Substitutions in a helical minibinder against an Acinetobacter IrrE-like protein

The starting design was a 70-residue, three-helix minibinder set against an IrrE N-terminal-like domain-containing protein from Acinetobacter. All structures were predicted, and every effect reported here rests on a computed assessment of the interface, not on measurement.

Target: MSGGQCRGVKVDPLSKVQISAVATKFRTKVLSFSADEKIDMVDLIENILPTTLGVNYDILEKEVLGPIEAATNPDKGELVIREDVYEALNDPNDPMHGRARFTLAHELGHLVLHEGPALHRQTAMIKHKVFEDSEWQADYFASEFLMPTVGCWNLTAQQIKERYGVSNKAAQIKFEQLNK

Starting design: DESPRDIFLRFFDALFPDSENADLALRKLDRLFYRLYGDDDDDDDDGGGSRFTAFQLFKLVVRLFIDSLN

In silico complex, binder last:
Amino acid sequence: MSGGQCRGVKVDPLSKVQISAVATKFRTKVLSFSADEKIDMVDLIENILPTTLGVNYDILEKEVLGPIEAATNPDKGELVIREDVYEALNDPNDPMHGRARFTLAHELGHLVLHEGPALHRQTAMIKHKVFEDSEWQADYFASEFLMPTVGCWNLTAQQIKERYGVSNKAAQIKFEQLNK
Amino acid sequence: DESPRDIFLRFFDALFPDSENADLALRKLDRLFYRLYGDDDDDDDDGGGSRFTAFQLFKLVVRLFIDSLN
Repeated sequence: MSGGQCRGVKVDPLSKVQISAVATKFRTKVLSFSADEKIDMVDLIENILPTTLGVNYDILEKEVLGPIEAATNPDKGELVIREDVYEALNDPNDPMHGRARFTLAHELGHLVLHEGPALHRQTAMIKHKVFEDSEWQADYFASEFLMPTVGCWNLTAQQIKERYGVSNKAAQIKFEQLNK
Repeated sequence: DESPRDIFLRFFDALFPDSENADLALRKLDRLFYRLYGDDDDDDDDGGGSRFTAFQLFKLVVRLFIDSLN
């Protein structure tokens, strides 16, 4: 098990293999990105998701979203993003750039893997295992989506970070998973 | 305009490696589509009935794919 805690709601269990297969196919076959490129997340959100899946987005001010960096409605295929997070996606020199990319990939994990918000409220109260945890599943999806295993072989953590535009922490976690 | 059946098959072909399951997927889709949109003509069935969106059809195919991996 990765070092994640059960922060989310209880959902149907998914293994690492299942999540990786979905994330990989979504990236390469549905969205047509290669496994070794840095995904342009702004183009994905603005153009590819609406045309390919009918998923639409809105950008809201920090006064509206407060501490919420991004959110999704998996039943409706809707995505909202806090303005500063969205700006960081488009600026590789922003210190939040890698975090913003992971935040959006995490929300894509909810869009792809999960059902609507009513489930989240009820099942958050139920004790559950990591493989049944919605937030762990979305984190694992985000890692596999941004840093597909096939593109990470023989790379250092720094090279993974540079290839995929993620944080030092995300790249180190991926590197350690591959070199256990 | 792409039909719901064509949208389903586009996602199905993207997620499944070979067409050997295509006939089975089509039969499952036809049964599901009939059950949800069935053509019981009390009124115009195109006039206000719910339709699967592309996103909903994608999610259905994702569920099928996950289940196929056991």

Binder helix 3 supplied most of the interface. Its F55 lay against target L53, V55, P74, K76, G77 and L111, with a backbone hydrogen bond to L53. Binder F58 occupied a hydrophobic patch formed by target F26, V30, L53 and V112, while binder K59 hydrogen-bonded to the backbone of target L111 and H114. Further along, binder V62, F65, I66 and L69 covered target V112, L14, Q18, A21, V22 and K25. From helix 1, binder F11, A14 and L15 met target K25, K29, V30 and L53. Each trial made substitutions in the binder and was compared with the working design, the best obtained up to that point.

Trial 1, A14Y+F55Q, was computed to be unfavorable. Binder Y14 added contact with target V30, but Q55 only grazed the surface that phenylalanine had covered and lacked its backbone hydrogen bond. A polar amide probably suited this largely nonpolar site poorly, although the tyrosine may also have contributed.

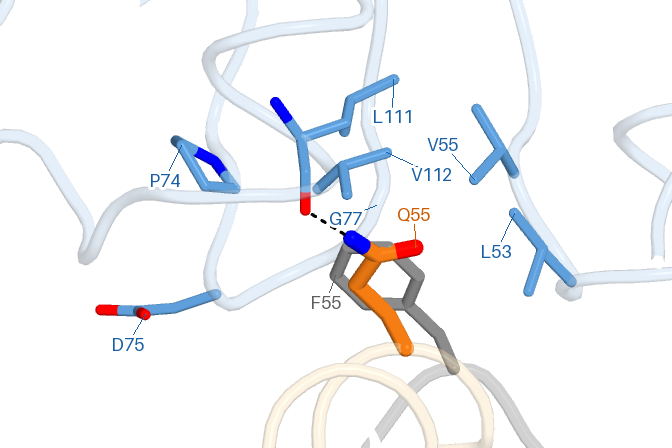
F55Q near target L53, V55, P74 and L111, with the old side chain in gray, the new one in orange and target residues in blue. Each close-up shows one of several predicted models, with close polar atoms joined by dashes; the text counts only contacts that most of the models share.

In trial 2, F55I+F58L left predicted affinity about the same. Binder I55 touched fewer residues but kept the backbone bond to target L53, and binder L58 retained target F26, V30 and L53 while losing V112. Smaller hydrophobic side chains thus appeared workable here. The starting design remained the working design.

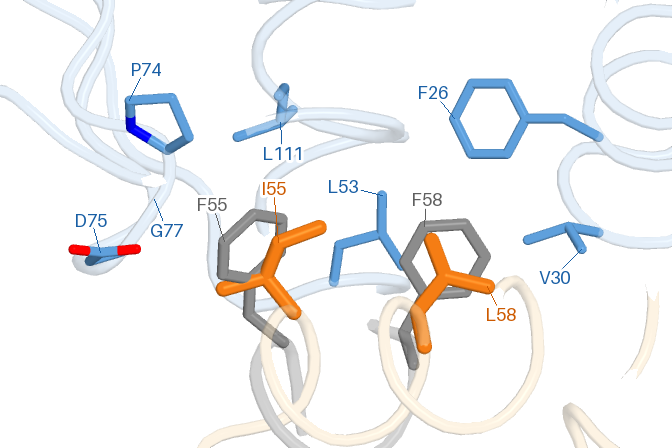
F55I+F58L with target F26, V30, L53 and L111.

F11S+A14L, in trial 3, was expected to reduce affinity sharply. Binder L14 reached target V30 as well as K29, but S11 gave up the phenylalanine's contacts with target V30 and L53, and binder F55 lost its backbone bond. A small polar residue at position 11 plausibly left that hydrophobic surface uncovered.

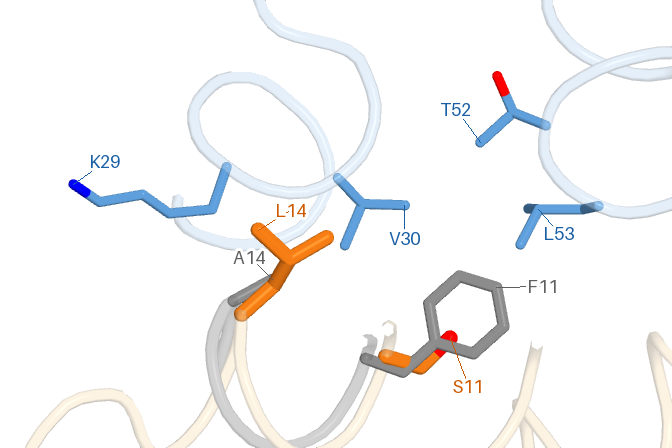
F11S+A14L beside target K29, V30 and L53.

Trial 4 introduced A14L+P17D+K59R and was expected to enhance affinity. Binder L14 rested on target K29, as alanine had. Where proline had made no steady contact, binder D17 formed salt bridges with target K25 and K29, and neighboring D18 also paired with K25. Binder R59 hydrogen-bonded to the backbone of target P74, L111, V112 and H114, consistent with a guanidinium group offering more donors than lysine. The three effects could not be separated, and all three substitutions entered the working design.

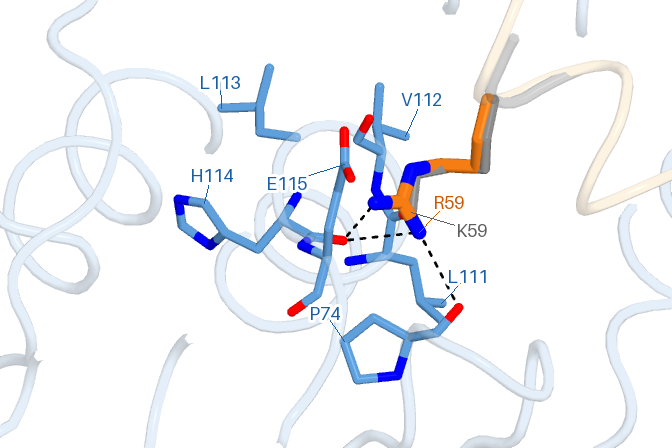
K59R among target P74, L111, V112 and H114.

The computed effect of L15I+R59T in trial 5 was unfavorable. Binder I15 gained a backbone hydrogen bond to target K25 and contact with V30. Binder T59, however, touched only target G116 and made none of arginine's hydrogen bonds, presumably because it was too short to reach those backbone groups.

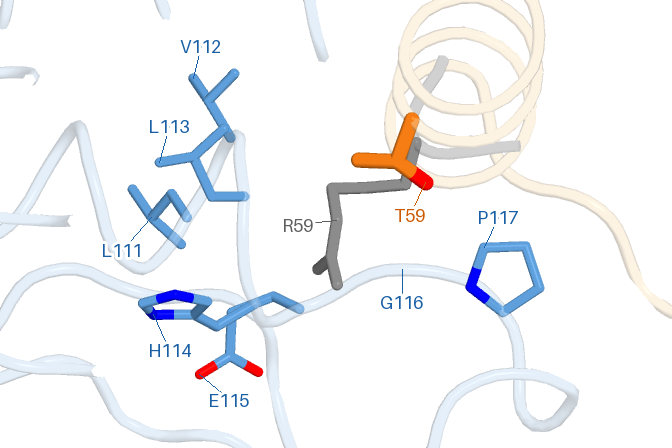
R59T near target L111, V112, H114 and G116.

Trial 6, F58M+R59L, was also expected to reduce affinity. Binder M58 held target F26 and L53 but not V30 or V112. Binder L59 lay against target V112, E115 and G116, yet its side chain could donate no hydrogen bonds. Either the thinner packing or the lost polar network could have been responsible.

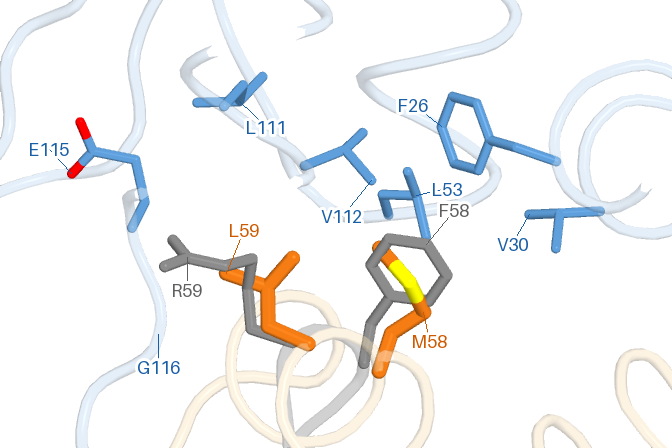
F58M+R59L with target F26, L53, V112, E115 and G116.

For trial 7, L14F+Q56M was computed to be unfavorable. Binder F14 added target V30, whereas M56 lost the hydrogen bond that glutamine had made to the backbone of target D75. The salt bridge from binder D18 to target K25 also disappeared. As in trial 1, an aromatic residue at position 14 widened contact without an overall benefit.

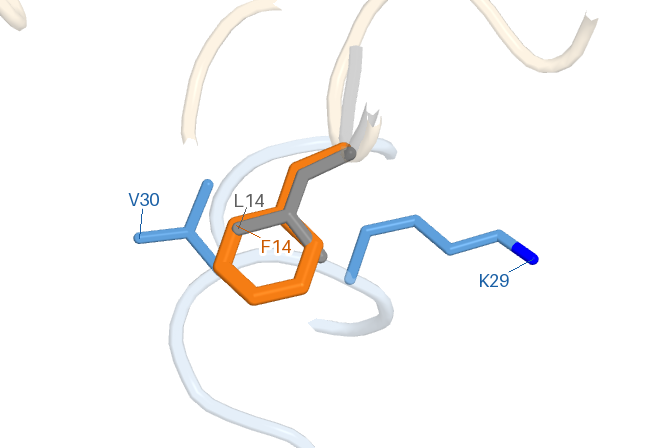
L14F beside target K29 and V30.

In trial 8, F8L+F55I was computed to be favorable. Binder position 8 made no steady target contact before or after. Binder I55 kept the backbone bond and packed more narrowly, on target L53 and V55. Nearby, binder A54 gained target L53, binder R59 gained target P74 and binder L14 gained target V30. The smaller side chain may have let its neighbors settle closer, but F55I had brought no net gain alongside F58L, and an indirect role for F8L remained possible. Both substitutions joined the working design.

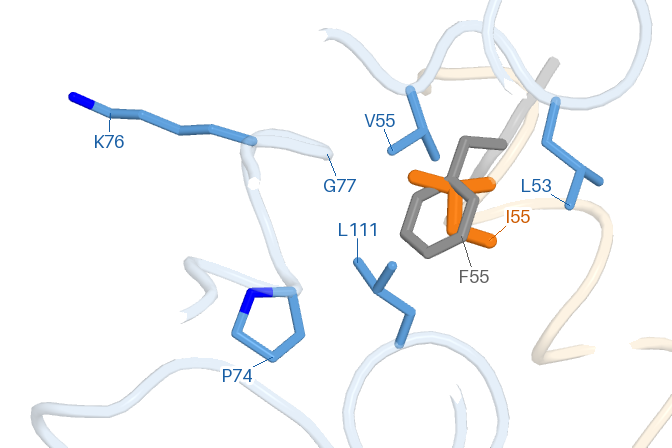
F55I with target L53, V55, P74 and L111.

Trial 9, L14A+R27K+F65Y, was computed to be roughly neutral and was not adopted. Binder A14 still reached target K29 and V30, K27 stayed off the interface, and Y65 covered target A21, V22 and K25 just as phenylalanine had. The added hydroxyl found no evident partner.

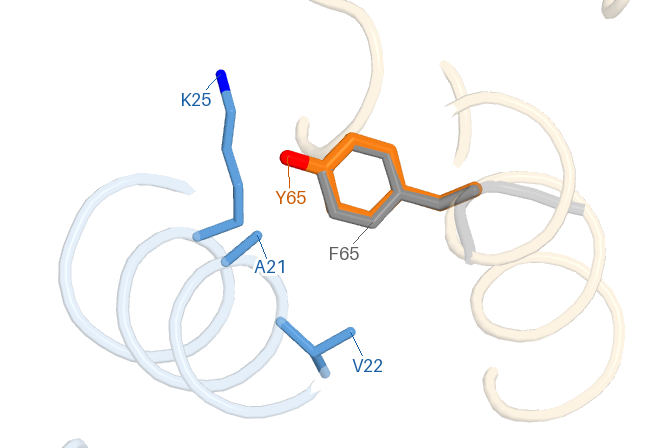
F65Y against target A21, V22 and K25.

A large reduction in affinity was expected from L15I+A54R+R63Q in trial 10. Binder I15 remained marginal to the interface, and Q63 lost arginine's faint contact with target D12 and L14. Binder R54 gained a hydrogen bond to the backbone of target T51, but binder F11 left target L53, binder L14 left target V30 and binder D17 lost its salt bridge to target K25. The bulky arginine may have disturbed the seating of helix 1.

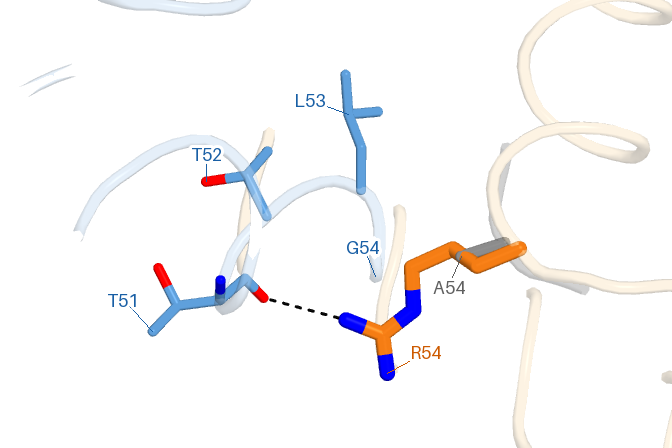
A54R near target T51, T52 and L53.

Trial 11, R10Q+R59Y+R63M, was computed to be strongly unfavorable, and the binder shifted on the target. Binder Q10 and M63 made no steady contacts where the arginines had made light ones. Binder Y59 only brushed target V112, forfeiting arginine's backbone hydrogen bonds and its salt bridge with target D75. That loss seemed the likeliest cause, although removing three positive charges together could have had wider effects.

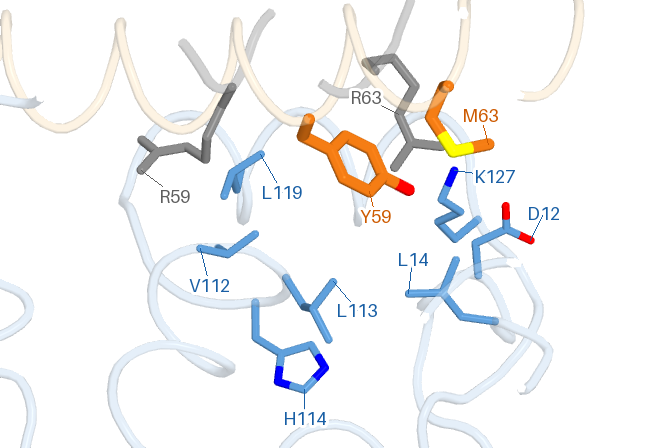
R59Y+R63M with target D12, L14, V112 and H114.

With F11Y+Q56F+F58H, trial 12 was expected to reduce affinity. Binder Y11 stayed on target L53 and added a hydrogen bond to the T52 backbone, while binder F56 lost a weak contact with target D75. Binder H58 kept target F26, V30 and L53 but lost V112. Since leucine had given up the same contact without an evident penalty, histidine's polarity in a hydrophobic patch was the more plausible liability.

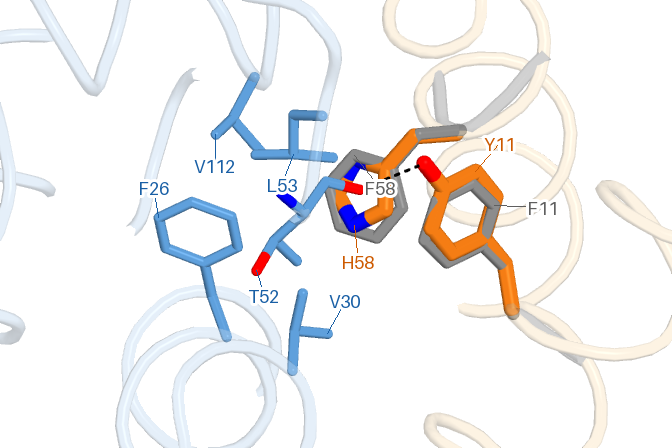
F11Y+F58H with target F26, V30, T52, L53 and V112.

L36K+A54R was computed to be unfavorable in trial 13. Binder position 36 lay away from the target. Binder R54 hydrogen-bonded to the backbone of target T52 and touched L53 and G54, but binder D17 no longer packed against target K29 and binder D18 lost its salt bridge. Arginine at position 54 again coincided with lost contacts elsewhere, though L36K might have affected the binder's own fold.

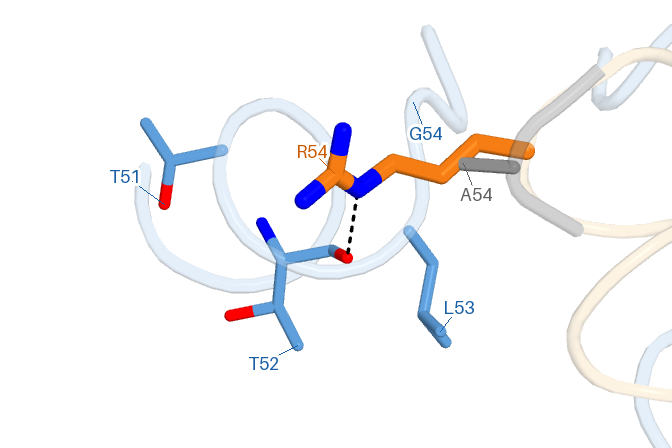
A54R beside target T52, L53 and G54.

Trial 14, D17E+D18E+A54L, produced little change in expected affinity and was set aside. Binder E17 kept the salt bridge to target K29 and made a backbone hydrogen bond to K25, whereas binder E18 had no steady contact. Binder L54 lay on target L53 as alanine had, suggesting that size alone did not explain the arginine results.

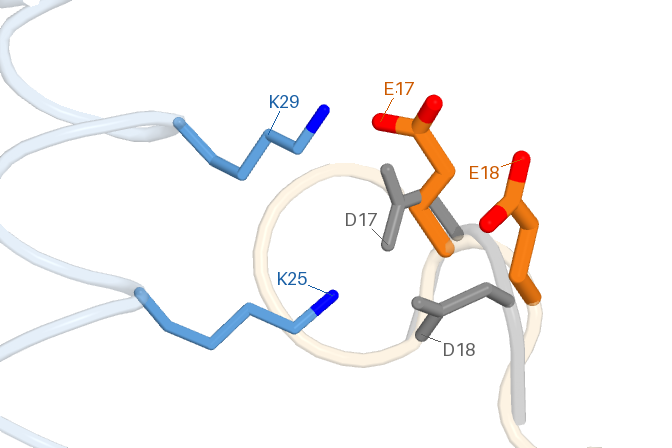
D17E+D18E near target K25 and K29.

In trial 15, L14A+D17G+I55V was computed to be about neutral, so the working design stood. Binder A14 preserved leucine's contacts, and G17 lost both salt bridges. Binder V55 touched target V55 and L111 without the backbone bond to L53. New contacts from binder R10 to target T52 and from binder F11 to target V30 may have compensated, or the lost bonds may have contributed little.

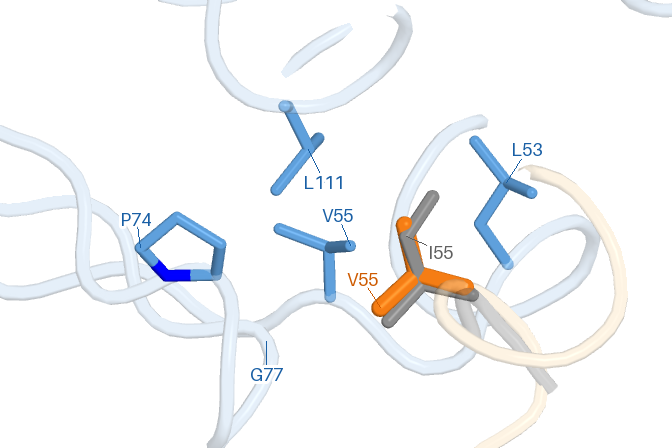
I55V with target L53, V55 and L111.

R10K+F58L, in trial 16, likewise left expected affinity essentially unchanged and was not retained. Binder K10 lost a slight contact with target T52. Binder L58 again covered target F26, V30 and L53 without V112, supporting the inference that this patch needed hydrophobic bulk but not necessarily a ring.

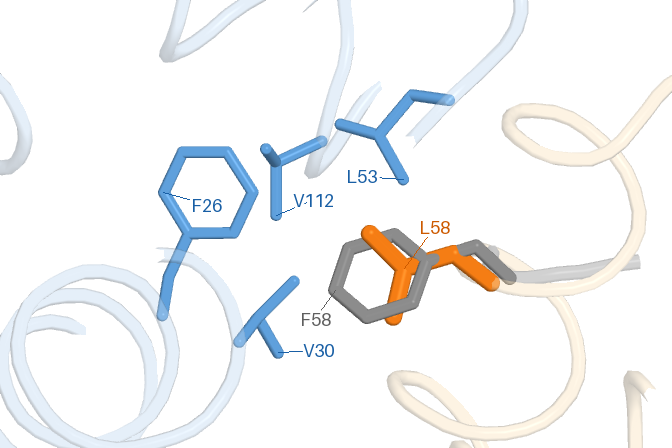
F58L among target F26, V30, L53 and V112.

Trial 17, L15V+D17I, was computed to have no appreciable effect. Binder V15 and I17 each made a backbone hydrogen bond to target K25, and I17 lay against target K29, probably along its aliphatic stem. The salt bridges of binder positions 17 and 18 were gone, which suggested that these charge pairs were replaceable.

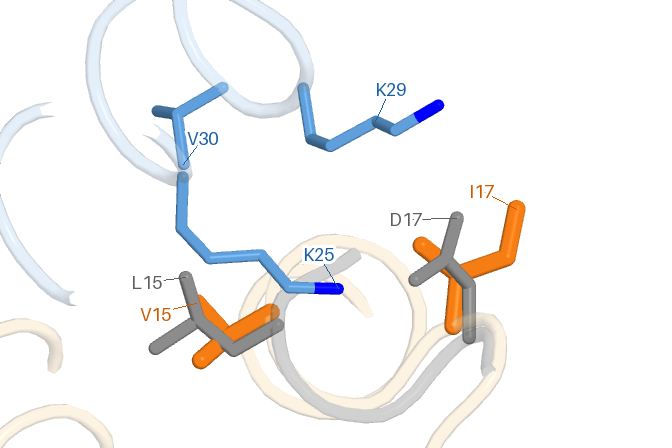
L15V+D17I with target K25, K29 and V30.

The best design overall was that of trial 8, carrying F8L+A14L+P17D+F55I+K59R. Its interface was predicted with confidence, and it was expected to enhance affinity greatly over the start.

Final design: DESPRDILLRFFDLLFDDSENADLALRKLDRLFYRLYGDDDDDDDDGGGSRFTAIQLFRLVVRLFIDSLN

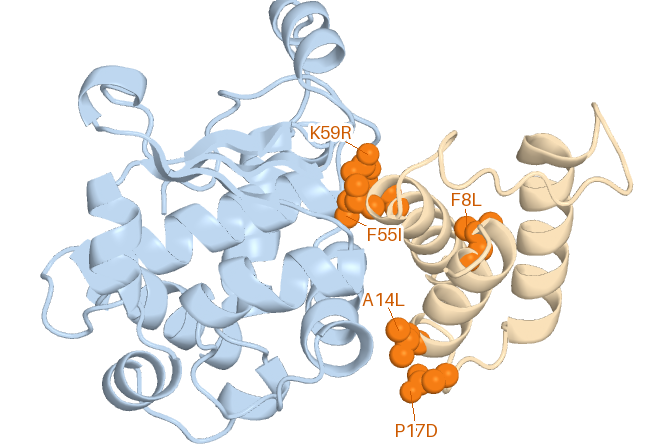
The final complex, with the target in pale blue, the binder in pale orange and side chains that differ from the start as orange spheres.

The predictions favored a hydrophobic center over target F26, V30, L53, V55 and V112, supplied by phenylalanine at binder position 11, isoleucine or a similar nonpolar residue at 55, and phenylalanine or leucine at 58. Beside it, they favored arginine at binder position 59, reaching the backbone of target P74, L111 and H114 and the charge of D75. Binder V62, F65, I66 and L69 extended the nonpolar cover toward target Q18, A21 and V22, but were little tested. Alanine or leucine suited binder positions 14 and 54. Acidic residues at binder positions 17 and 18 complemented target K25 and K29, though they appeared dispensable.

Because substitutions always came in combination, the features to avoid were inferred from patterns. The predictions disfavored designs with more polar residues at binder positions 11, 55 or 58, with uncharged replacements for R59, with arginine at 54 or with aromatics at 14. Designs carrying L15I or replacing binder Q56 or R63 also fared worse, with less evident cause. Throughout, the predictions favored keeping the hydrophobic center and the position 59 hydrogen bonds intact over adding contacts at the rim.